# Nanobody design review: a *Tenacibaculum* Rieske protein

The target is a Rieske 2Fe-2S domain-containing protein from *Tenacibaculum*.

Target sequence: MNAIIDLSLPEFSGLLVPGGESQNVIQGRNVFIFRTGASGYRAFDQQCPEQNCSSLMTFNGVEISCPCDDKKYNYLSGGAPLDGKGCNALLYFVTPISNNQLRISR

Starting nanobody, numbered sequentially along the chain: EVQLLESGGGLVQPGGSLRLSCAASGFTLRDYNMSWVRQAPGKGPEWVSGIFALFDPTYYADSVQGRFTISRDNSKNTLYLQMNSLRAEDTAVYYCARRYVGGGVFTTLWEFFDSRGQGTLVTVSS

Co-folded model of the target and the binder:
């Protein structure tokens, strides 16, 4: 993944408010993007991180979770499972390029 | 039914302090991301502060950072905003707001929230 997104586009309008979020298809991947405060961002692949699960994770406004095993992940930091066991959610690097552009990479 | 009731506003001199409260009913406050939003007379709404449900991290607009503190008391189902070092520019109606969950295109700040109270007026004047 190496993509530049334009925050002025309507599909990213959920990121205009601090603490907001967006769900997008970026270079063929389903991606969560969270504005994790006033100026920070985190991006995660929606694919459930455990290898035996082909499902996408869901976000209920508070936490991301995997329907295969009901595991929940810390989306405000590095995607660690809340139960402390197993794989992290797949984190992308988010790099500001300009006032309205982010680079999402891995 | 979801209800939010703000209180604690009033007239205060510059440099003074106030503590706003928001009593929530019809839902468990801890389960939601919550915000304070203010609207000065004749202006659009301005996001002030938020608290995430996941582990209660807090975050602030630059204009209030270091002066305002958001918190909640889950046993009372109540959200708070402690406002210190108040300035004339802080004069506004203050609203407690519950985060909307869902996709779509948002054009206004209020569309980002699914519930808010009636507001409480804070006037900062010498």
């Amino acid at each position: 993944m190496n993509a530049i997104i334009d925050l002025s586009l309507p599909e990213f309008s959920g990121l205009l408010v601090p603490g907001g979020e967006s769900q997008n298809v970026i270079q063929g991947r389903n991606v969560f993007i969270f504005r994790t405060g006033a100026s920070g961002y985190r991006a995660f692949d929606q694919q459930c991180p455990e290898q035996n699960c082909s499902s996408l994770m869901t976000f209920n406004g508070v936490e991301i979770s995997c329907p295969c095993d009901d595991k929940k992940y810390n989306y405000l930091s590095g995607g660690a499972p809340l139960d402390g066991k197993g794989c992290n959610a797949l984190l992308y690097f988010v790099t500001p390029i300009s006032n309205n552009q982010l680079r999402i990479s891995r | 039914e979801v209800q939010l009731l703000e209180s604690g506003g009033g007239l205060v001199q510059p440099g003074g302090s106030l503590r706003l409260s928001c009593a929530a009913s019809g839902f468990t406050l801890r389960d939601y991301n919550m915000s304070w939003v203010r609207q000065a007379p004749g202006k659009g709404p301005e996001w002030v502060s938020g608290i995430f449900a996941l582990f209660d991290p807090t975050y602030y607009a630059d204009s209030v950072q270091g002066r305002f503190t958001i918190s909640r008391d889950n046993s009372k189902n109540t959200l708070y905003l402690q406002m210190n070092s108040l300035r004339a520019e802080d004069t506004a109606v203050y609203y407690c707001a519950r985060r909307y969950v869902g996709g779509g295109v948002f054009t206004t700040l209020w569309e980002f929230f699914d519930s808010r109270g009636q507001g409480t007026l804070v006037t900062v004047s010498s």

All structures and binding effects described here come from computation rather than experiment.

## 1. D31S and F106Y

The binder's Asp31, in CDR1, only grazes target Val62. Its CDR3 residue Phe106 rests on target Ser13 and Gly14, with its backbone hydrogen-bonded to Ser13. The pair is predicted to leave binding essentially unchanged, so the starting design stays. Both replacements keep these contacts, suggesting that position 106 has room for a hydroxyl on its ring.

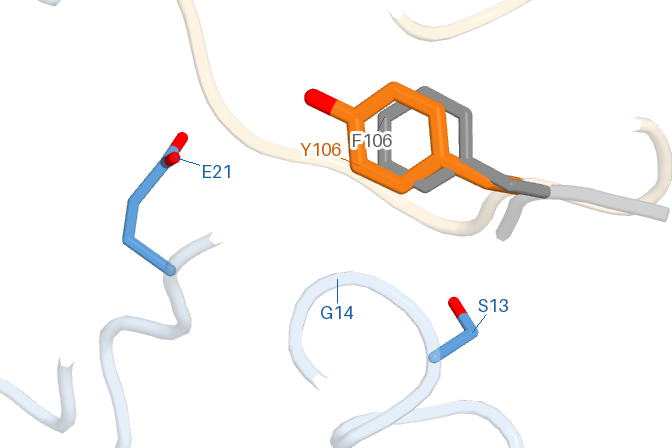
F106Y, with the old side chain gray, the new one orange, and target Ser13, Gly14 and Glu21 blue. Only one of the repeated predictions is pictured each time, with dashes for its possible hydrogen bonds; only those that persist from model to model count as bonds in the text.

## 2. L54I and R99K

Binder Leu54, in CDR2, lies against target Asn74, Tyr75 and Leu76, while Arg99 in CDR3 forms a salt bridge with target Glu21. These mutations are predicted to impair binding severely. Lys99 keeps the bridge, but Ile54 shifts to target Val62, Glu63 and Tyr75, and binder Phe55 leaves target Leu82. Branching nearer the backbone may fit poorly at position 54.

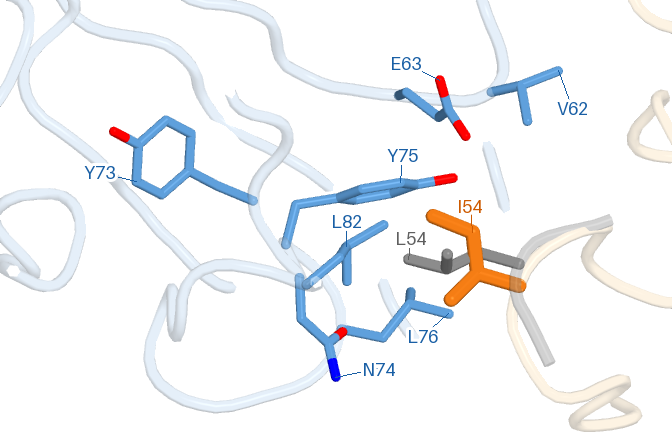
L54I among target Val62, Glu63, Asn74, Tyr75 and Leu76.

## 3. Y32R and Y59P

In CDR1, Tyr32 brushes target Val62; in CDR2, Tyr59 covers target Pro18, Gly19 and Gly37. The candidate is predicted to impair binding greatly. Arg32 finds no lasting partner, Pro59 loses Gly19, and binder Leu54 abandons its usual patch for Val62. Proline may distort CDR2 as well as removing a broad ring.

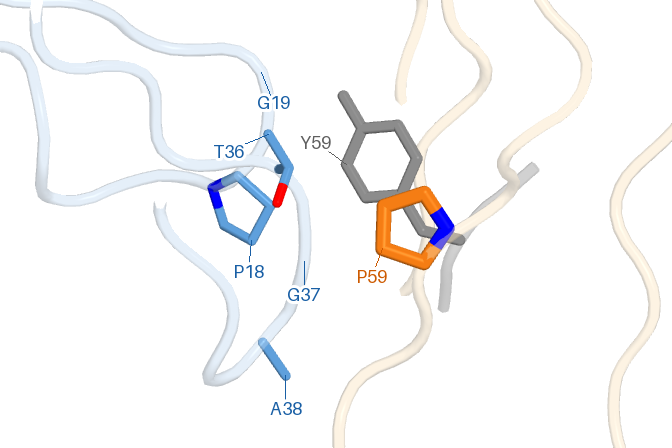
Y59P beside target Pro18, Gly19 and Gly37.

## 4. V101Q and F112W

Both sites are in CDR3, where Val101 meets target Asn60 and Gly61, and Phe112 meets target Gly14 and Val17. Changing them is predicted to impair binding sharply. Gln101 moves to target Gly61 and Val62. Trp112 keeps its partners, but binder Phe106 loses Gly14, possibly crowded by the larger ring.

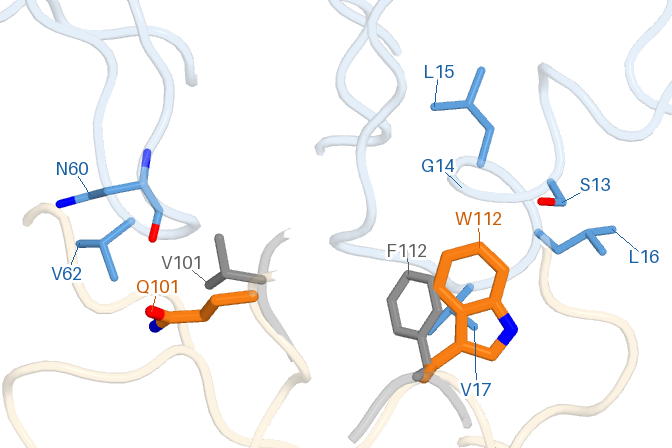
F112W and V101Q with target Gly14, Val17, Asn60 and Val62.

## 5. D31V and L54M

Binder Asp31 skims target Val62, and binder Leu54 sits on target Asn74, Tyr75 and Leu76. Together, the mutations are predicted to impair binding heavily. Val31 remains peripheral, Met54 adds target Glu63, and binder Val101 loses target Gly61. Flexible methionine may seat the loop less precisely than leucine.

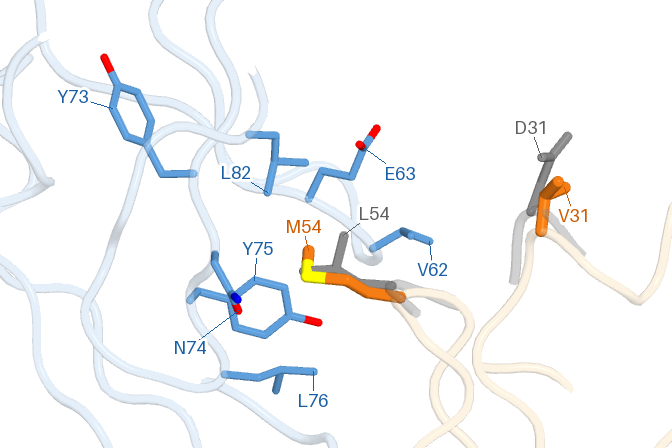
L54M and D31V near target Val62, Glu63 and Tyr75.

## 6. F52Y and F55E

Within CDR2, Phe52 nestles against target Gly19, Thr36 and Leu76, and Phe55 against target Leu82. This pair is predicted to impair binding drastically. No reliable bound arrangement emerges, so the new contacts are unknown. Burying a hydroxyl or a charge beside the target's leucines could be costly.

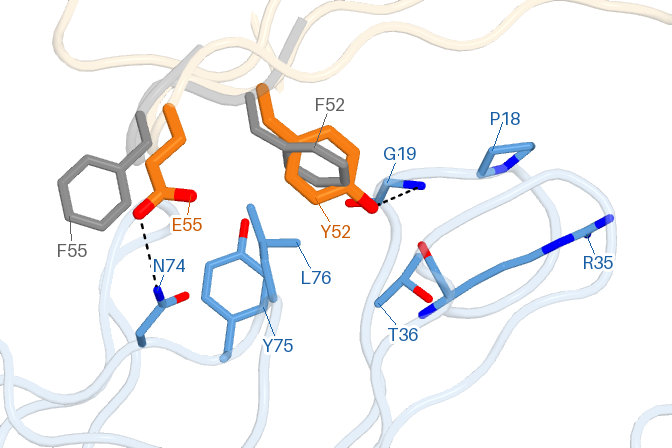
F52Y and F55E with target Gly19, Thr36 and Leu76.

## 7. Y59Q and F112W

The binder's Tyr59 contacts target Pro18, Gly19 and Gly37, and its Phe112 contacts target Gly14 and Val17. Replacing both is predicted to impair binding severely, and the nanobody cannot be placed with confidence. Each position has already figured in an unfavorable pair, so either mutation could be responsible.

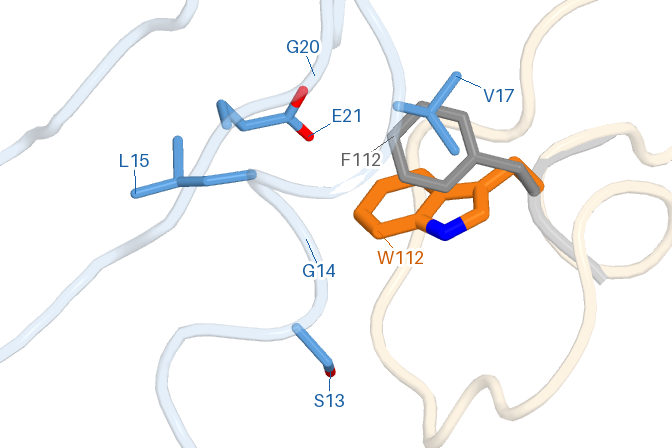
F112W, overlaid on the earlier design's pose, near target Gly14 and Val17.

## 8. L54F and F112L

This candidate enlarges binder Leu54, next to target Asn74, Tyr75 and Leu76, and shrinks binder Phe112, next to target Gly14 and Val17. The exchange is predicted to impair binding greatly. The modelled complex is too uncertain to interpret, although hydrophobicity alone seems insufficient at one or both sites.

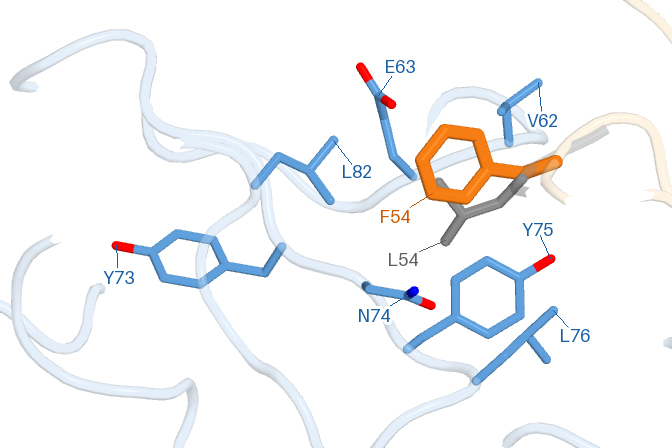
L54F beside target Asn74, Tyr75, Leu76 and Leu82.

## 9. F52V and G102K

Binder Phe52 spans target Gly19, Thr36 and Leu76, whereas Gly102 in CDR3 scarcely reaches target Glu21. The combination is predicted to impair binding strongly and yields no dependable pose. Valine may leave a gap where the ring was, or lysine may restrict a loop that needs glycine's flexibility.

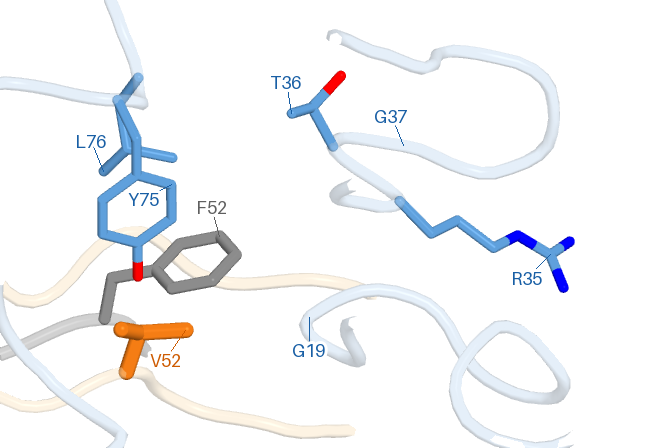
F52V facing target Gly19, Thr36 and Leu76.

## 10. F55E and R99H

Binder Phe55 leans on target Leu82, and binder Arg99 pairs with target Glu21. These mutations are predicted to impair binding severely, leaving the bound geometry unresolved. F55E also appears in candidate 6, hinting that carboxylate is a poor partner for Leu82, though neither candidate isolates it.

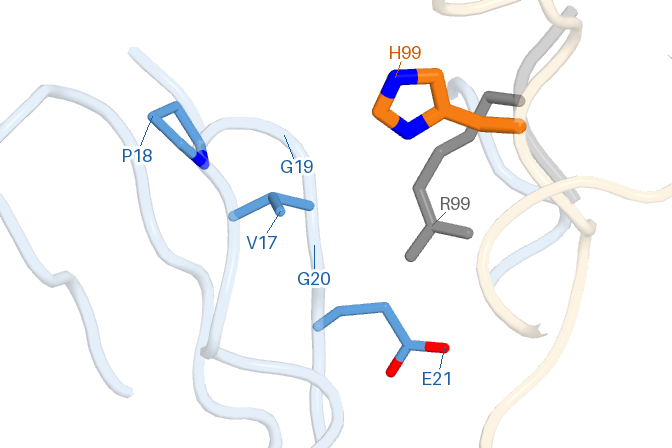
R99H near target Gly19, Gly20 and Glu21.

## 11. N33T and L54M

Asn33 in CDR1 hydrogen-bonds to the backbone of target Gly61, while binder Leu54 touches target Asn74, Tyr75 and Leu76. The candidate is predicted to impair binding by a wide margin. Met54 adds target Glu63 and Leu82, but Thr33 has no stable contact. Threonine may be too short for the hydrogen bond, and methionine remains suspect despite its extra reach.

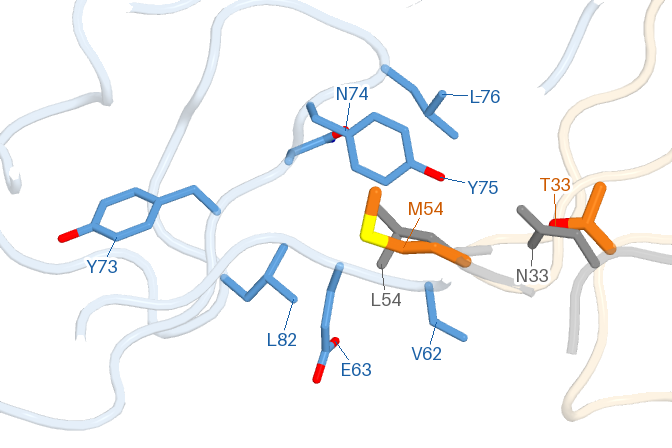
L54M and N33T with target Val62, Glu63, Tyr75 and Leu82.

## 12. D31W and F112Y

Binder Asp31 lies at the edge of target Val62, and binder Phe112 rests on target Gly14 and Val17. The pair is predicted to impair binding, so the starting nanobody is still the best design so far. Trp31 stays marginal, while Tyr112 keeps its partners and hydrogen-bonds to the backbone of target Ser13. These contacts do not explain the decline.

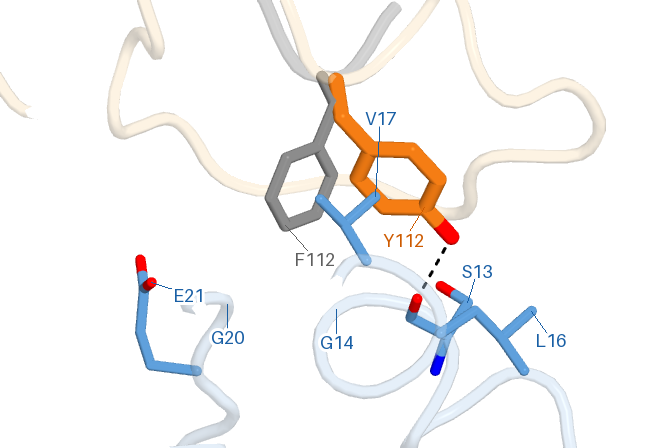
F112Y beside target Ser13, Gly14 and Val17.

## 13. P57L and V101R

Pro57 in CDR2 touches target Leu76, and Val101 in CDR3 touches target Asn60 and Gly61. This candidate is predicted to improve binding, and both mutations carry forward. Leu57 stays on Leu76, and Arg101 lies against Asn60 and hydrogen-bonds to its backbone, although binder Phe112 loses target Gly14. The gain could come from the new bond, from leucine's nonpolar fit, or from both.

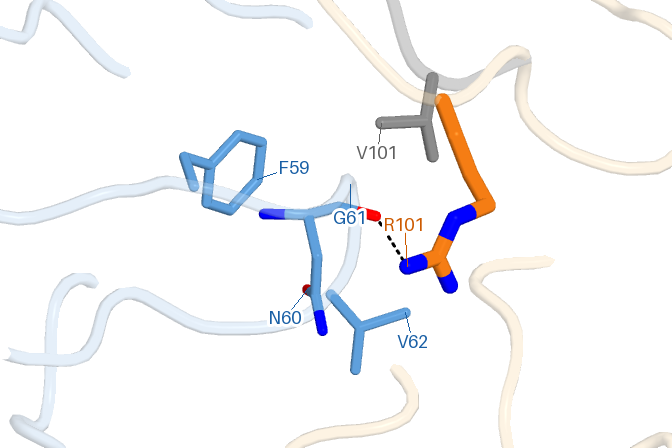
V101R alongside target Asn60, Gly61 and Val62.

## 14. L57S and Y59H

In the best design so far, Leu57 meets target Leu76, and Tyr59 covers target Pro18, Gly19 and Gly37. Mutating them is predicted to impair binding sharply, and neither change is kept. Ser57 hardly reaches Leu76. His59 hydrogen-bonds to the backbone of target Thr36 but gives up Pro18 and Gly19, so lost packing probably outweighs the polar gain.

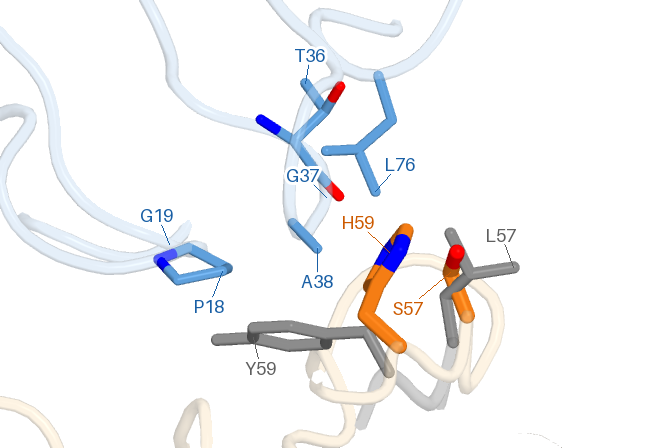
Y59H and L57S with target Pro18, Thr36, Gly37 and Leu76.

## 15. R99V and G103R

In CDR3, Arg99 makes the salt bridge to target Glu21, which binder Gly103 only brushes. The pair is predicted to improve binding and gives the new best design so far. Val99 has no persistent target contact, while Arg103 lies along target Gln23 and hydrogen-bonds to its backbone. Binder Arg101 picks up target Gly61, and binder Phe112 trades target Gly20 for Gly14. The bridge appears dispensable here, perhaps because Arg103 anchors the loop instead.

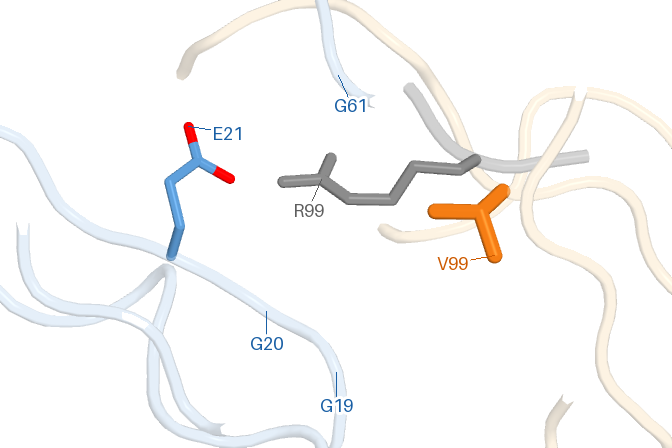
R99V near target Gly19, Gly20, Glu21 and Gly61.

## 16. L57F and F106R

Binder Leu57 contacts target Leu76. Binder Phe106 rests on target Gly14 and hydrogen-bonds through its backbone to target Ser13. The candidate is predicted to impair binding greatly and is set aside. Phe57 retains Leu76, and binder Phe112 gains target Leu16, but Arg106 loses the hydrogen bond and merely skims Ser13 and Leu16. Losing the ring at 106 is the likelier cause.

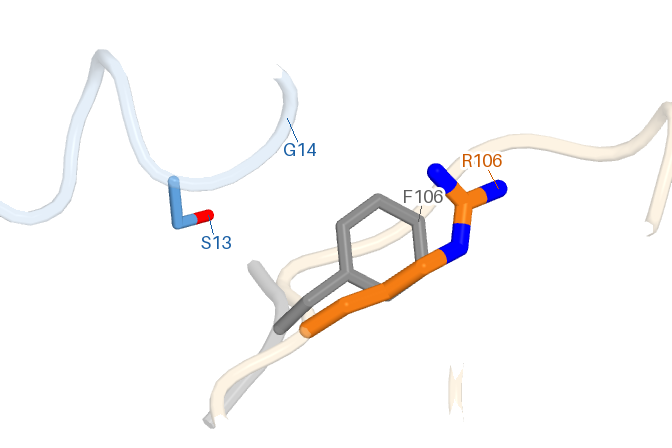
F106R beside target Ser13 and Gly14.

## What this target wants from a binder

The best design overall is candidate 15, carrying P57L, R99V, V101R and G103R. Together these are predicted to improve binding greatly over the start, with a confidently modelled interface.

Final sequence: EVQLLESGGGLVQPGGSLRLSCAASGFTLRDYNMSWVRQAPGKGPEWVSGIFALFDLTYYADSVQGRFTISRDNSKNTLYLQMNSLRAEDTAVYYCARVYRGRGVFTTLWEFFDSRGQGTLVTVSS

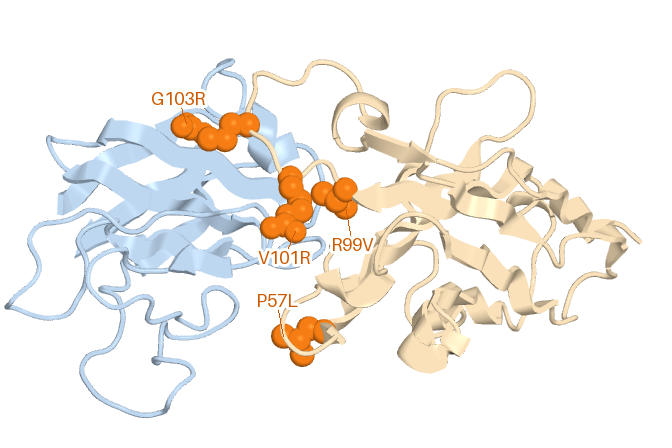
The final complex, with the target pale blue, the binder pale orange, and side chains that differ from the start as orange spheres.

The predictions favor a closely fitted, largely nonpolar CDR2. That means Phe52 against target Gly19, Thr36 and Leu76; Leu54 against target Asn74, Tyr75, Leu76 and Leu82; Phe55 on Leu82; Leu57 on Leu76; and Tyr59 over target Pro18, Gly19 and Gly37. In CDR3, they favor phenylalanine or tyrosine at 106, by target Ser13 and Gly14, and phenylalanine at 112, by target Gly14 and Val17.

The favored polar side chains reach the target's backbone: binder Asn33 to Gly61, Arg101 to Asn60, and Arg103 to Gln23. With those in place, a salt bridge to target Glu21 appears unnecessary.

The predictions argue against reshaping binder Leu54, putting small or polar residues on the CDR2 packing surface, and removing the rings at binder positions 106 and 112. An extra contact does not by itself mean better predicted binding. Every candidate changes two residues, so preferences at single positions remain inferences.